# Antibody variants against acyl-coenzyme A thioesterase 13

Target, acyl-coenzyme A thioesterase 13 from Aculeata: MCKTKFIRSFLDNILKKTNFAQCLQKLQIVSAGNGNCKAELVVSEEHLNIYGLLHGGFTSTLVDAVSTYALLTHEKNNEHKPGVSLNLNITFMKPALSGELITINARTIRVGRTEAFISIDITKNEGKDIIVNGSHIKFIGK

Starting antibody Fv, with heavy (HC) and light (LC) chains each numbered sequentially: VH: QVQLVQSGAEVKKPGSSVKVSCKASGGNFKNSFIHWVRQAPGQGLEWIGRILPRSGKANYNQKFKGRATITADKSTSTAYMELSSLRSEDTAVYYCARQGLRKADLLDYWGQGTLVTVSS VL: QIQLTQSPSSLSASVGDRVTITCSASSSVSVMYWYQQKPGKAPKAWIYYTSKLVSGVPSRFSGSGSGTDYTLTISSLQPEDFATYYCQQKYNNLFTFGGGTKVEIK

Predicted starting complex, target first:
């Protein structure tokens, strides 16, 4: 995993410098490289909505963050630009509860001159249950 | 196997400071919270605060804000708790404890404790 | 900051008795954590996510509850269960322990 340490350091730096990113403080980067990123999180109390289920807004933050980390590792993103979001599309398919391990897998599909396209899924139960399918289009131009 | 080893007992005068260390081994120090919890003689457990070494950010029980400082050194896998302006009521056993990221907010491993005695 | 009220503060019971310890939270929470502490020793993690036993904890222990009211139960008290039991919660990034329940064997 040639870029895993780079992404771990990137997340650590964000956690030092910003307040919003503190919601990601339990996120673990498993592997990253070649336009891909795999991360894990055990759902905790602070991640729940009022019904005691994994919060949709927090889930969307995971999609946004991990897809960006995937993009940072793509060879065609030679300036290591995180980009800014143009479109974030998320389909919520199953809930998740406190104590469940979720896995976030992001894959960069395409890096064009000004836009990047990333596919994301979030699963639980060792990949057997899909929680979220998503797509992220990011502006990386000038 | 995770293990937490704390520095030895301390005797301190009122008004001074104490710094207790907690060296972790056998685990993922950077990605675990390290907590500090104290227990006065005959009393219950009192949470002081915690730090996440990966971010260097600590948060504290409001009772100890301004007196307690929690830090971590990733290179030595060691966390520290410093308590200033000591008083006799700070006499307690001070524990460090680990919170891994797999069992939510459970403090799954504890150090042996460090007795701090504050007396004149 | 959430407050946790344990009851009773102490109890004495005979070997074989069913023992129930309660923990009441000042605000609704989703889960509860429990620790066992023997005299002169550090606390040990005992129950997490309200009802899941830490590895090595005997099956005579159980946990239950929801909202503000949580319990730890020992179905058949054994001499080695003499200890103080603490509940614990995190609320708004602050950790709180209950006052403890001391279990004494008659």
């Amino acid at each position: 995993m040639c870029k895993t340490k780079f992404i771990r350091s990137f997340l650590d730096n964000i956690l030092k410098k910003t307040n919003f990113a503190q919601c990601l403080q339990k996120l673990q980067i498993v592997s990253a490289g070649n336009g891909n990123c795999k991360a894990e999180l055990v759902v905790s109390e602070e991640h729940l909505n009022i019904y005691g289920l994994l919060h949709g807004g927090f889930t969307s933050t995971l999609v946004d963050a991990v897809s960006t980390y995937a993009l940072l590792t793509h060879e065609k993103n030679n300036e290591h630009k995180p980009g800014v979001s143009l479109n974030l599309n998320i389909t919520f398919m199953k809930p998740a509860l406190s104590g469940e391990l979720i896995t976030i897998n992001a894959r960069t599909i395409r890096v064009g001159r000004t836009e990047a396209f990333i596919s994301i899924d979030i699963t639980k139960n060792e990949g057997k249950d899909i929680i979220v399918n998503g797509s992220h289009i990011k502006f990386i131009g000038k | 196997q995770v293990q937490l080893v704390q520095s030895g007992a301390e005797v301190k005068k009122p008004g001074s400071s104490v710094k207790v260390s907690c060296k972790a081994s056998g685990g993922n120090f950077k990605n675990s919270f390290i907590h500090w919890v104290r227990q006065a003689p005959g009393q219950g457990l009192e949470w002081i605060g915690r730090i996440l070494p990966r971010s260097g950010k600590a948060n504290y029980n409001q009772k100890f804000k301004g007196r307690a400082t929690i830090t971590a050194d990733k290179s030595t896998s060691t966390a520290y708790m410093e308590l200033s302006s000591l008083r006799s009521e700070d006499t307690a056993v001070y524990y460090c404890a680990r919170q891994g990221l797999r069992k939510a907010d459970l403090l799954d491993y504890w150090g042996q404790g460090t007795l701090v005695t504050v007396s004149s | 900051q959430i407050q946790l009220t344990q009851s009773p503060s102490s109890l004495s019971a005979s070997v074989g008795d069913r023992v129930t310890i309660t923990c009441s939270a000042s605000s609704s929470v989703s889960v509860m954590y429990w620790y066992q502490q023997k005299p002169g020793k550090a606390p040990k993690a005992w129950i997490y996510y309200t009802s899941k036993l830490v590895s090595g904890v005997p099956s005579r222990f159980s946990g239950s509850g929801s909202g503000t009211d949580y319990t730890l139960t020992i179905s058949s008290l054994q001499p080695e269960d003499f200890a103080t039991y603490y509940c614990q919660q995190k609320y708004n990034n602050l950790f709180t322990f209950g006052g403890g329940t001391k279990v004494e064997i008659k």

All structures and outcomes here are computed predictions, untested by experiment.

## Trial 1

HC Lys57, in CDR-H2, lies against target Lys16 and Gln22. What does HC Lys57Tyr do to the starting design, the initial template?

Result: Predicted binding is far weaker, and the template stays. The variant cannot be placed reliably on the target; a rigid, neutral ring may be a poor substitute for a flexible, positive side chain.

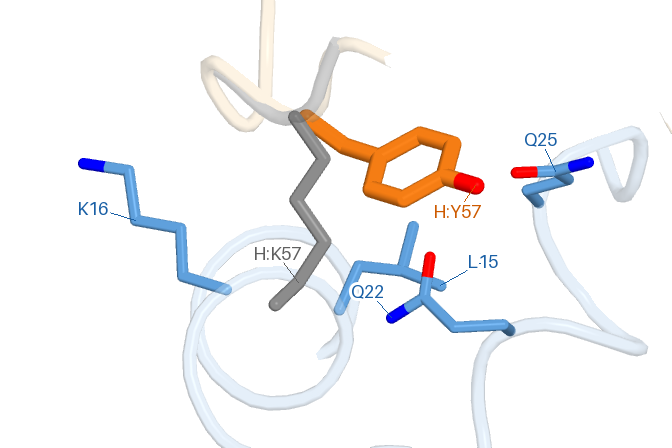
HC Lys57Tyr overlaid on the template's pose, with the old side chain gray, the new one orange, and target Leu15, Lys16, Gln22 and Gln25 blue. Throughout, dashed lines are the polar contacts of just the one model drawn; the text follows the consensus of the predictions, so the two can differ.

## Trial 2

HC Ser55, also in CDR-H2, touches target Leu15. How does HC Ser55Glu fare?

Result: Serine stays, as predicted binding is much weaker and no dependable complex emerges. A larger, charged group probably fits badly beside the hydrophobic leucine.

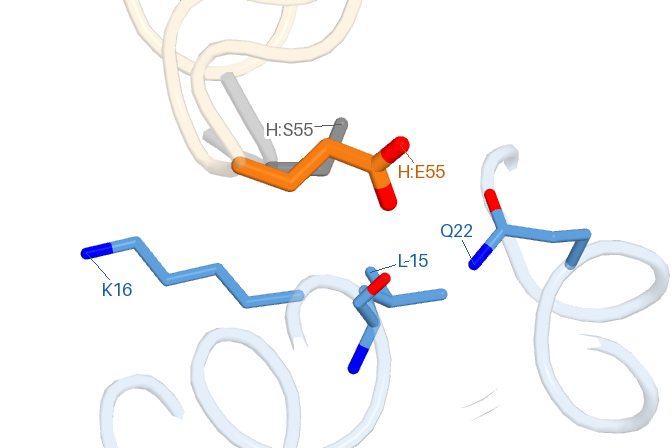
HC Ser55Glu overlaid on the template's pose, near target Leu15, Lys16 and Gln22.

## Trial 3

HC Phe33 in CDR-H1 rests on target Gln25 and Lys26, and LC Tyr49 in CDR-L2 on target Gly99. What follows from HC Phe33Ser + LC Tyr49His?

Result: Predicted binding is about the same, and neither substitution is kept. The histidine still meets Gly99, while the serine has no lasting contact. The phenyl ring may be dispensable, unless the two changes offset each other.

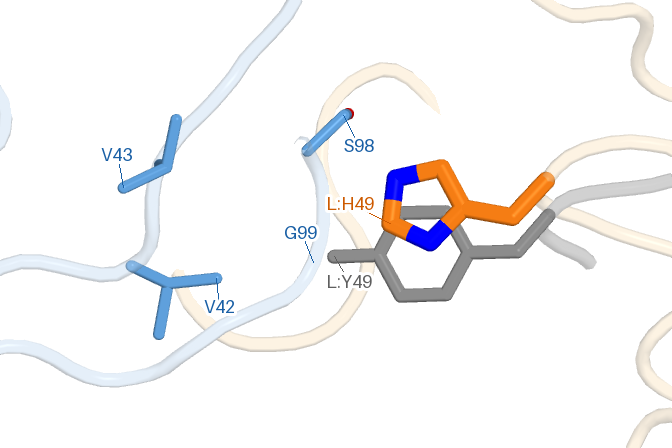
LC Tyr49His with target Val42, Val43, Ser98 and Gly99.

## Trial 4

HC Lys57 contacts target Lys16 and Gln22, while LC Ser30 in CDR-L1 grazes target Glu45. What is the effect of HC Lys57Glu + LC Ser30His?

Result: The pair makes predicted binding far weaker and is dropped. With the placement uncertain, charge reversal at HC 57 is a plausible cause, but its effect is not isolated.

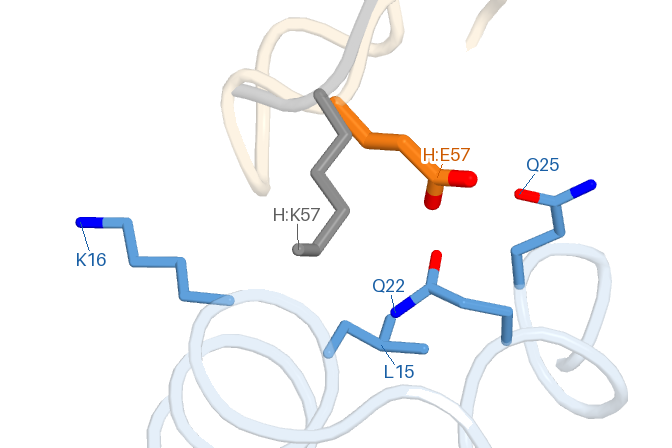
HC Lys57Glu overlaid on the template's pose, near target Leu15, Lys16, Gln22 and Gln25.

## Trial 5

HC Arg54 in CDR-H2 forms a salt bridge with target Asp12, touches Leu15 and hydrogen-bonds to the backbone of Gln25 and Leu27. What happens with HC Arg54Tyr?

Result: Predicted binding is much weaker, so arginine remains. No reliable arrangement is found, presumably because tyrosine supplies neither the charge nor arginine's several hydrogen-bond donors.

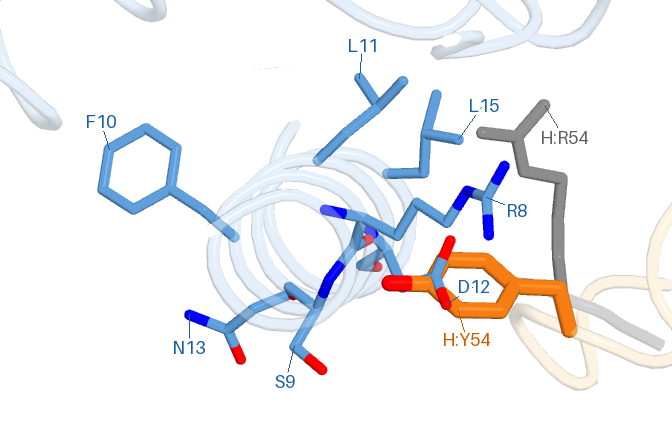
HC Arg54Tyr overlaid on the template's pose, near target Leu11, Asp12 and Leu15.

## Trial 6

HC Lys57 sits against target Lys16 and Gln22; LC Val54 in CDR-L2 has no stable target contact. How does HC Lys57Arg + LC Val54Glu compare?

Result: Predicted binding is far stronger, and this becomes the template. HC Arg57 retains the Gln22 contact and hydrogen-bonds to target Asn19 and the backbone of Leu15, Lys16 and Thr18. LC Glu54 finds no steady partner. Elsewhere, target Glu45 gains a salt bridge with LC Lys90 and a contact with LC Tyr91. Arginine's guanidinium group suits exposed backbone carbonyls, making it the likelier contributor, though neither substitution is tested alone.

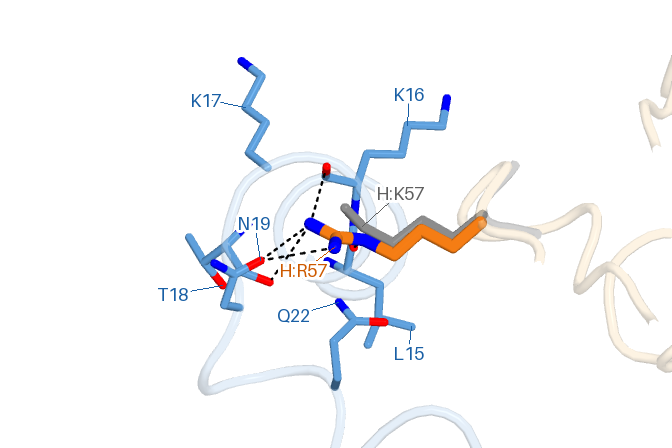
HC Lys57Arg with target Leu15 through Asn19 and Gln22.

## Trial 7

HC Leu101 in CDR-H3 leans on target Lys26 and Gln28. What does HC Leu101Ile do?

Result: Predicted binding is essentially unchanged, and the template keeps leucine. Isoleucine touches only Gln28, suggesting that the Lys26 contact is minor or its loss is compensated.

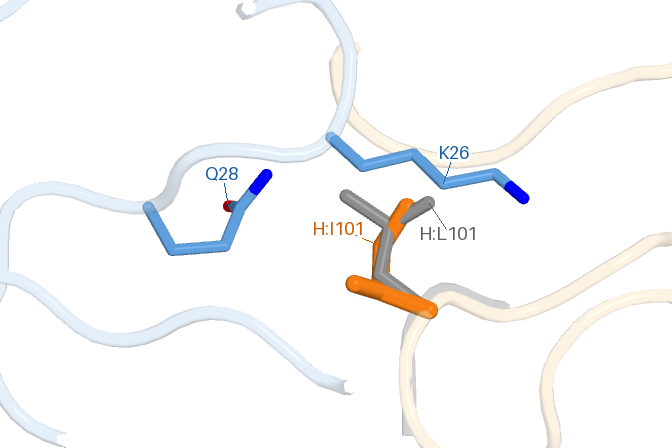
HC Leu101Ile with target Lys26 and Gln28.

## Trial 8

HC Arg50 in CDR-H2 brushes target Gln25. What comes of HC Arg50Gln?

Result: With far weaker predicted binding and no trustworthy placement, the variant is set aside. So marginal a contact does not explain this; the arginine might support the antibody's own loops.

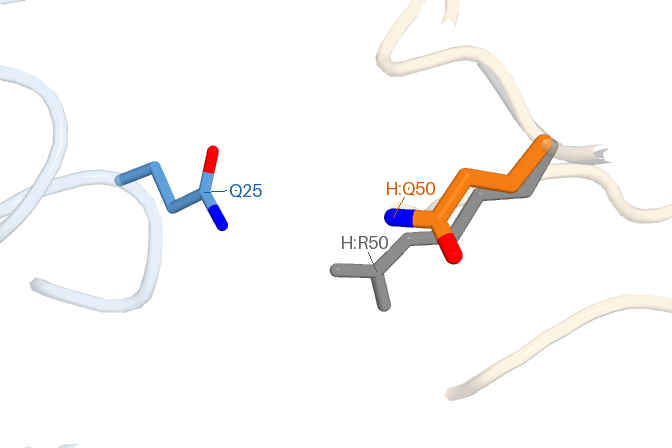
HC Arg50Gln overlaid on the template's pose, near target Gln25.

## Trial 9

HC Phe33 contacts target Gln25 and Lys26, and HC Arg102 in CDR-H3 forms a salt bridge with target Glu40. How does HC Phe33Tyr + HC Arg102Thr fare?

Result: Predicted binding is much weaker, and both substitutions are discarded. The complex is too uncertain to interpret. The added hydroxyl, the removal of Glu40's partner, or both could be responsible.

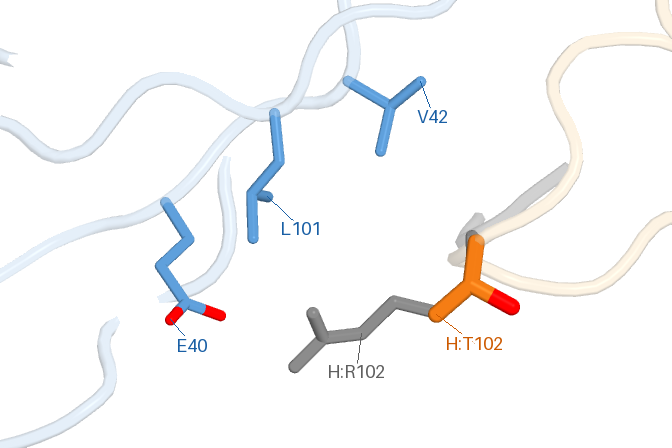
HC Arg102Thr overlaid on the template's pose, near target Glu40, Val42 and Leu101.

## Trial 10

HC Arg57 hydrogen-bonds to target Asn19 and the backbone of Leu15, Lys16 and Thr18, and touches Gln22. What is the effect of HC Arg57Leu?

Result: Leucine makes predicted binding far weaker, and the template stands. No convincing pose appears, probably because a hydrocarbon side chain cannot make those hydrogen bonds.

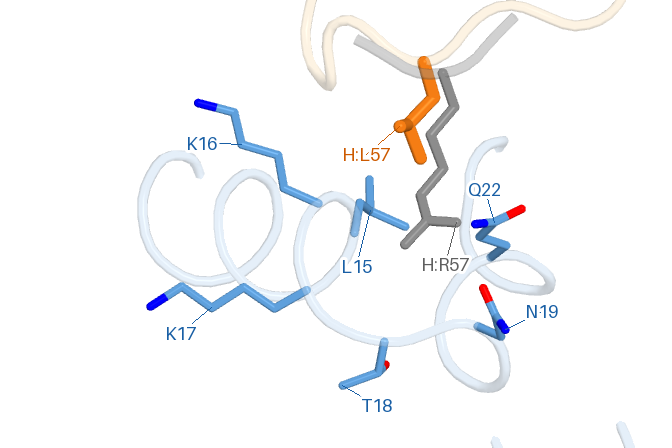
HC Arg57Leu with target Leu15 through Asn19 and Gln22.

## Trial 11

HC Arg54 still engages target Asp12, Leu15 and the backbone of Gln25 and Leu27. What does HC Arg54Tyr do in the present template?

Result: Again predicted binding is far weaker, the placement is unreliable, and tyrosine is rejected. Arginine at HC 57 apparently cannot make up for losing this one.

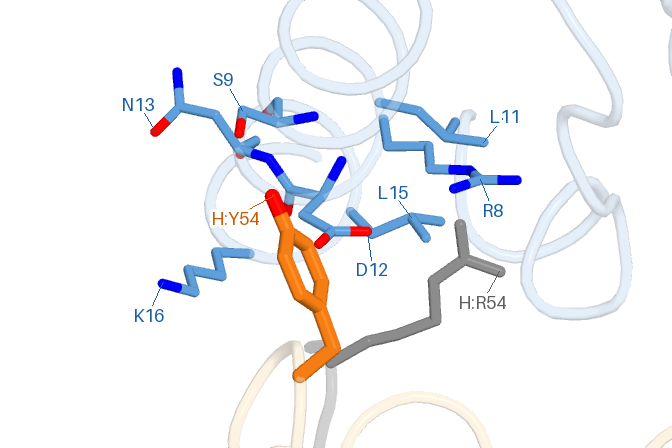
HC Arg54Tyr overlaid on the template's pose, near target Asp12, Leu15 and Lys16.

## Trial 12

HC Asn28 in CDR-H1 has no persistent target contact, and HC Gln99 in CDR-H3 just reaches target Lys26. What follows from HC Asn28Asp + HC Gln99Glu?

Result: Stronger predicted binding makes this the new template. HC Glu99 forms a salt bridge with Lys26, while HC Asp28 remains unengaged. HC Arg57 loses its bond to target Thr18, and HC Leu101 its contact with Lys26. The new charge pair plausibly outweighs these losses, although the two substitutions are not separated.

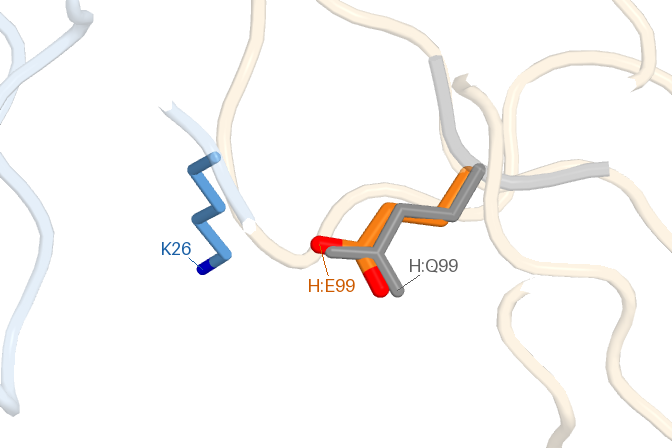
HC Gln99Glu with target Lys26.

## Trial 13

HC Leu101 now touches only target Gln28. How does HC Leu101Ile compare here?

Result: Predicted binding is stronger, and isoleucine joins the template. It also meets Gln28, so the contacts do not explain the gain. Perhaps the swap costs less than in trial 7, with no Lys26 contact left to lose.

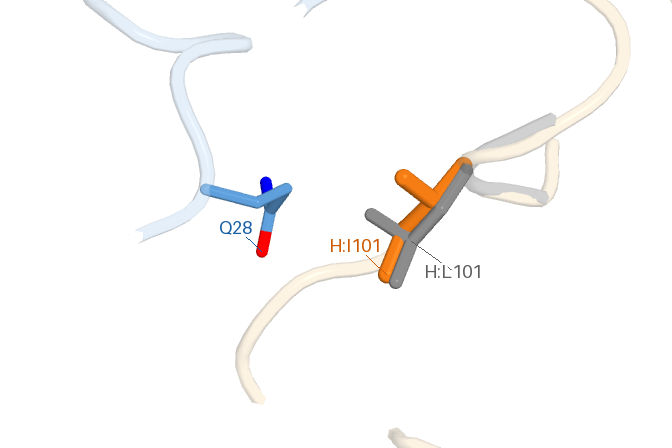
HC Leu101Ile with target Gln28.

## Trial 14

HC Arg57 now hydrogen-bonds to target Asn19 and the backbone of Leu15 and Lys16, and rests on Gln22. What happens with HC Arg57Leu in this template?

Result: Arginine is retained, since predicted binding is weaker. Leucine keeps only the Gln22 contact, and HC Ser55 no longer meets target Leu15. The missing hydrogen bonds are the likely cause; the substitutions adopted since trial 10 may soften the drop.

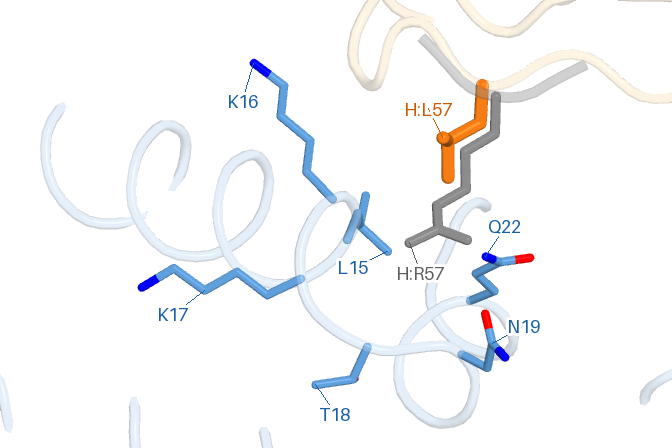
HC Arg57Leu with target Leu15, Lys16, Asn19 and Gln22.

## Trial 15

HC Phe33 lies against target Gln25 and Lys26. What does HC Phe33Tyr do alone?

Result: Predicted binding is far weaker, so phenylalanine stays. Tyrosine holds Lys26 but loses Gln25, while the backbone of LC Asn92 gains a hydrogen bond to target Glu45. Since serine is tolerated in trial 3, trouble accommodating a hydroxyl at the ring's tip seems a likelier cause than the lost contact.

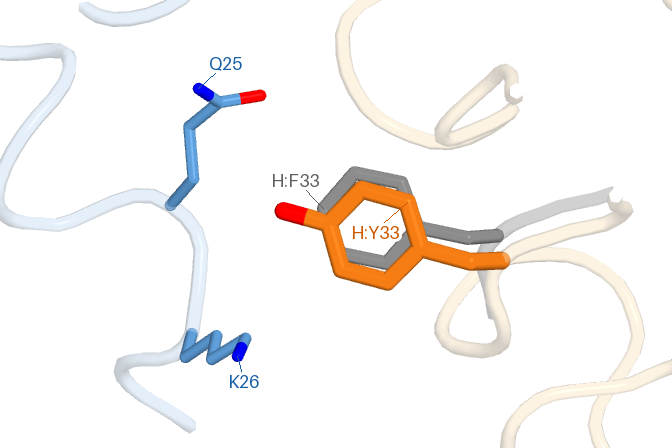
HC Phe33Tyr with target Gln25 and Lys26.

## Trial 16

LC Asn93 in CDR-L3 makes no consistent target contact. What comes of LC Asn93His?

Result: Predicted binding hardly moves, and the template is unchanged. Histidine reaches target Glu46, but this contact seems to add little.

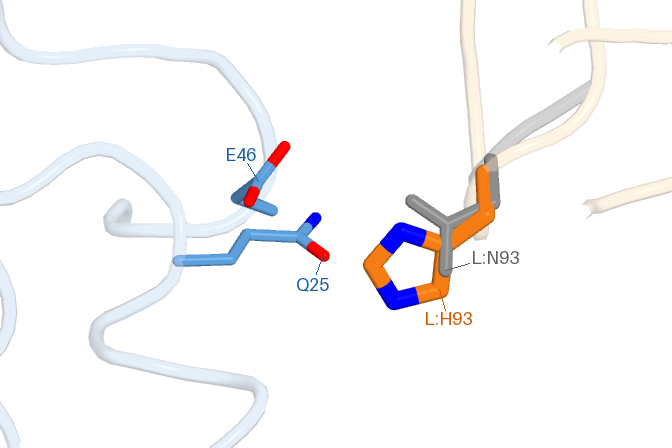
LC Asn93His with target Gln25 and Glu46.

## The best design and what the target favors

The best design comes from trial 13 and carries HC Asn28Asp + HC Lys57Arg + HC Gln99Glu + HC Leu101Ile + LC Val54Glu. Its interface is modelled with confidence, and its predicted binding is far stronger than the starting design's.

Final sequence: VH: QVQLVQSGAEVKKPGSSVKVSCKASGGDFKNSFIHWVRQAPGQGLEWIGRILPRSGRANYNQKFKGRATITADKSTSTAYMELSSLRSEDTAVYYCAREGIRKADLLDYWGQGTLVTVSS VL: QIQLTQSPSSLSASVGDRVTITCSASSSVSVMYWYQQKPGKAPKAWIYYTSKLESGVPSRFSGSGSGTDYTLTISSLQPEDFATYYCQQKYNNLFTFGGGTKVEIK

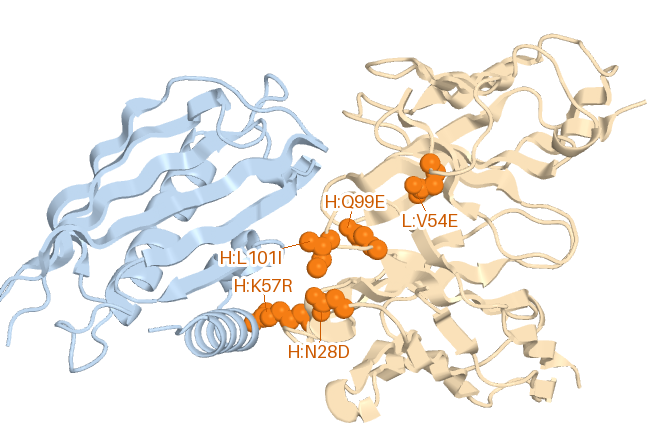
The whole final complex, with the target pale blue, the binder pale orange and the side chains that differ from the start as orange spheres.

The predictions favor an interface anchored by CDR-H2 arginines: HC Arg54 for target Asp12 and the backbone of Gln25 and Leu27, and HC Arg57 for target Asn19 and the backbone of Leu15 and Lys16. HC Arg50 is also preferred, for less clear reasons. Target Lys26 appears to suit acidic partners, HC Glu99 and Asp105, while target Glu45 and Glu46 meet LC Lys90. Against target Gln28, isoleucine at HC 101 is favored over leucine, though only in the template carrying HC Asp28 and Glu99.

They disfavor tyrosine at HC 33, 54 or 57, leucine and probably glutamate at HC 57, glutamine at HC 50, and glutamate in place of the small HC Ser55 beside target Leu15.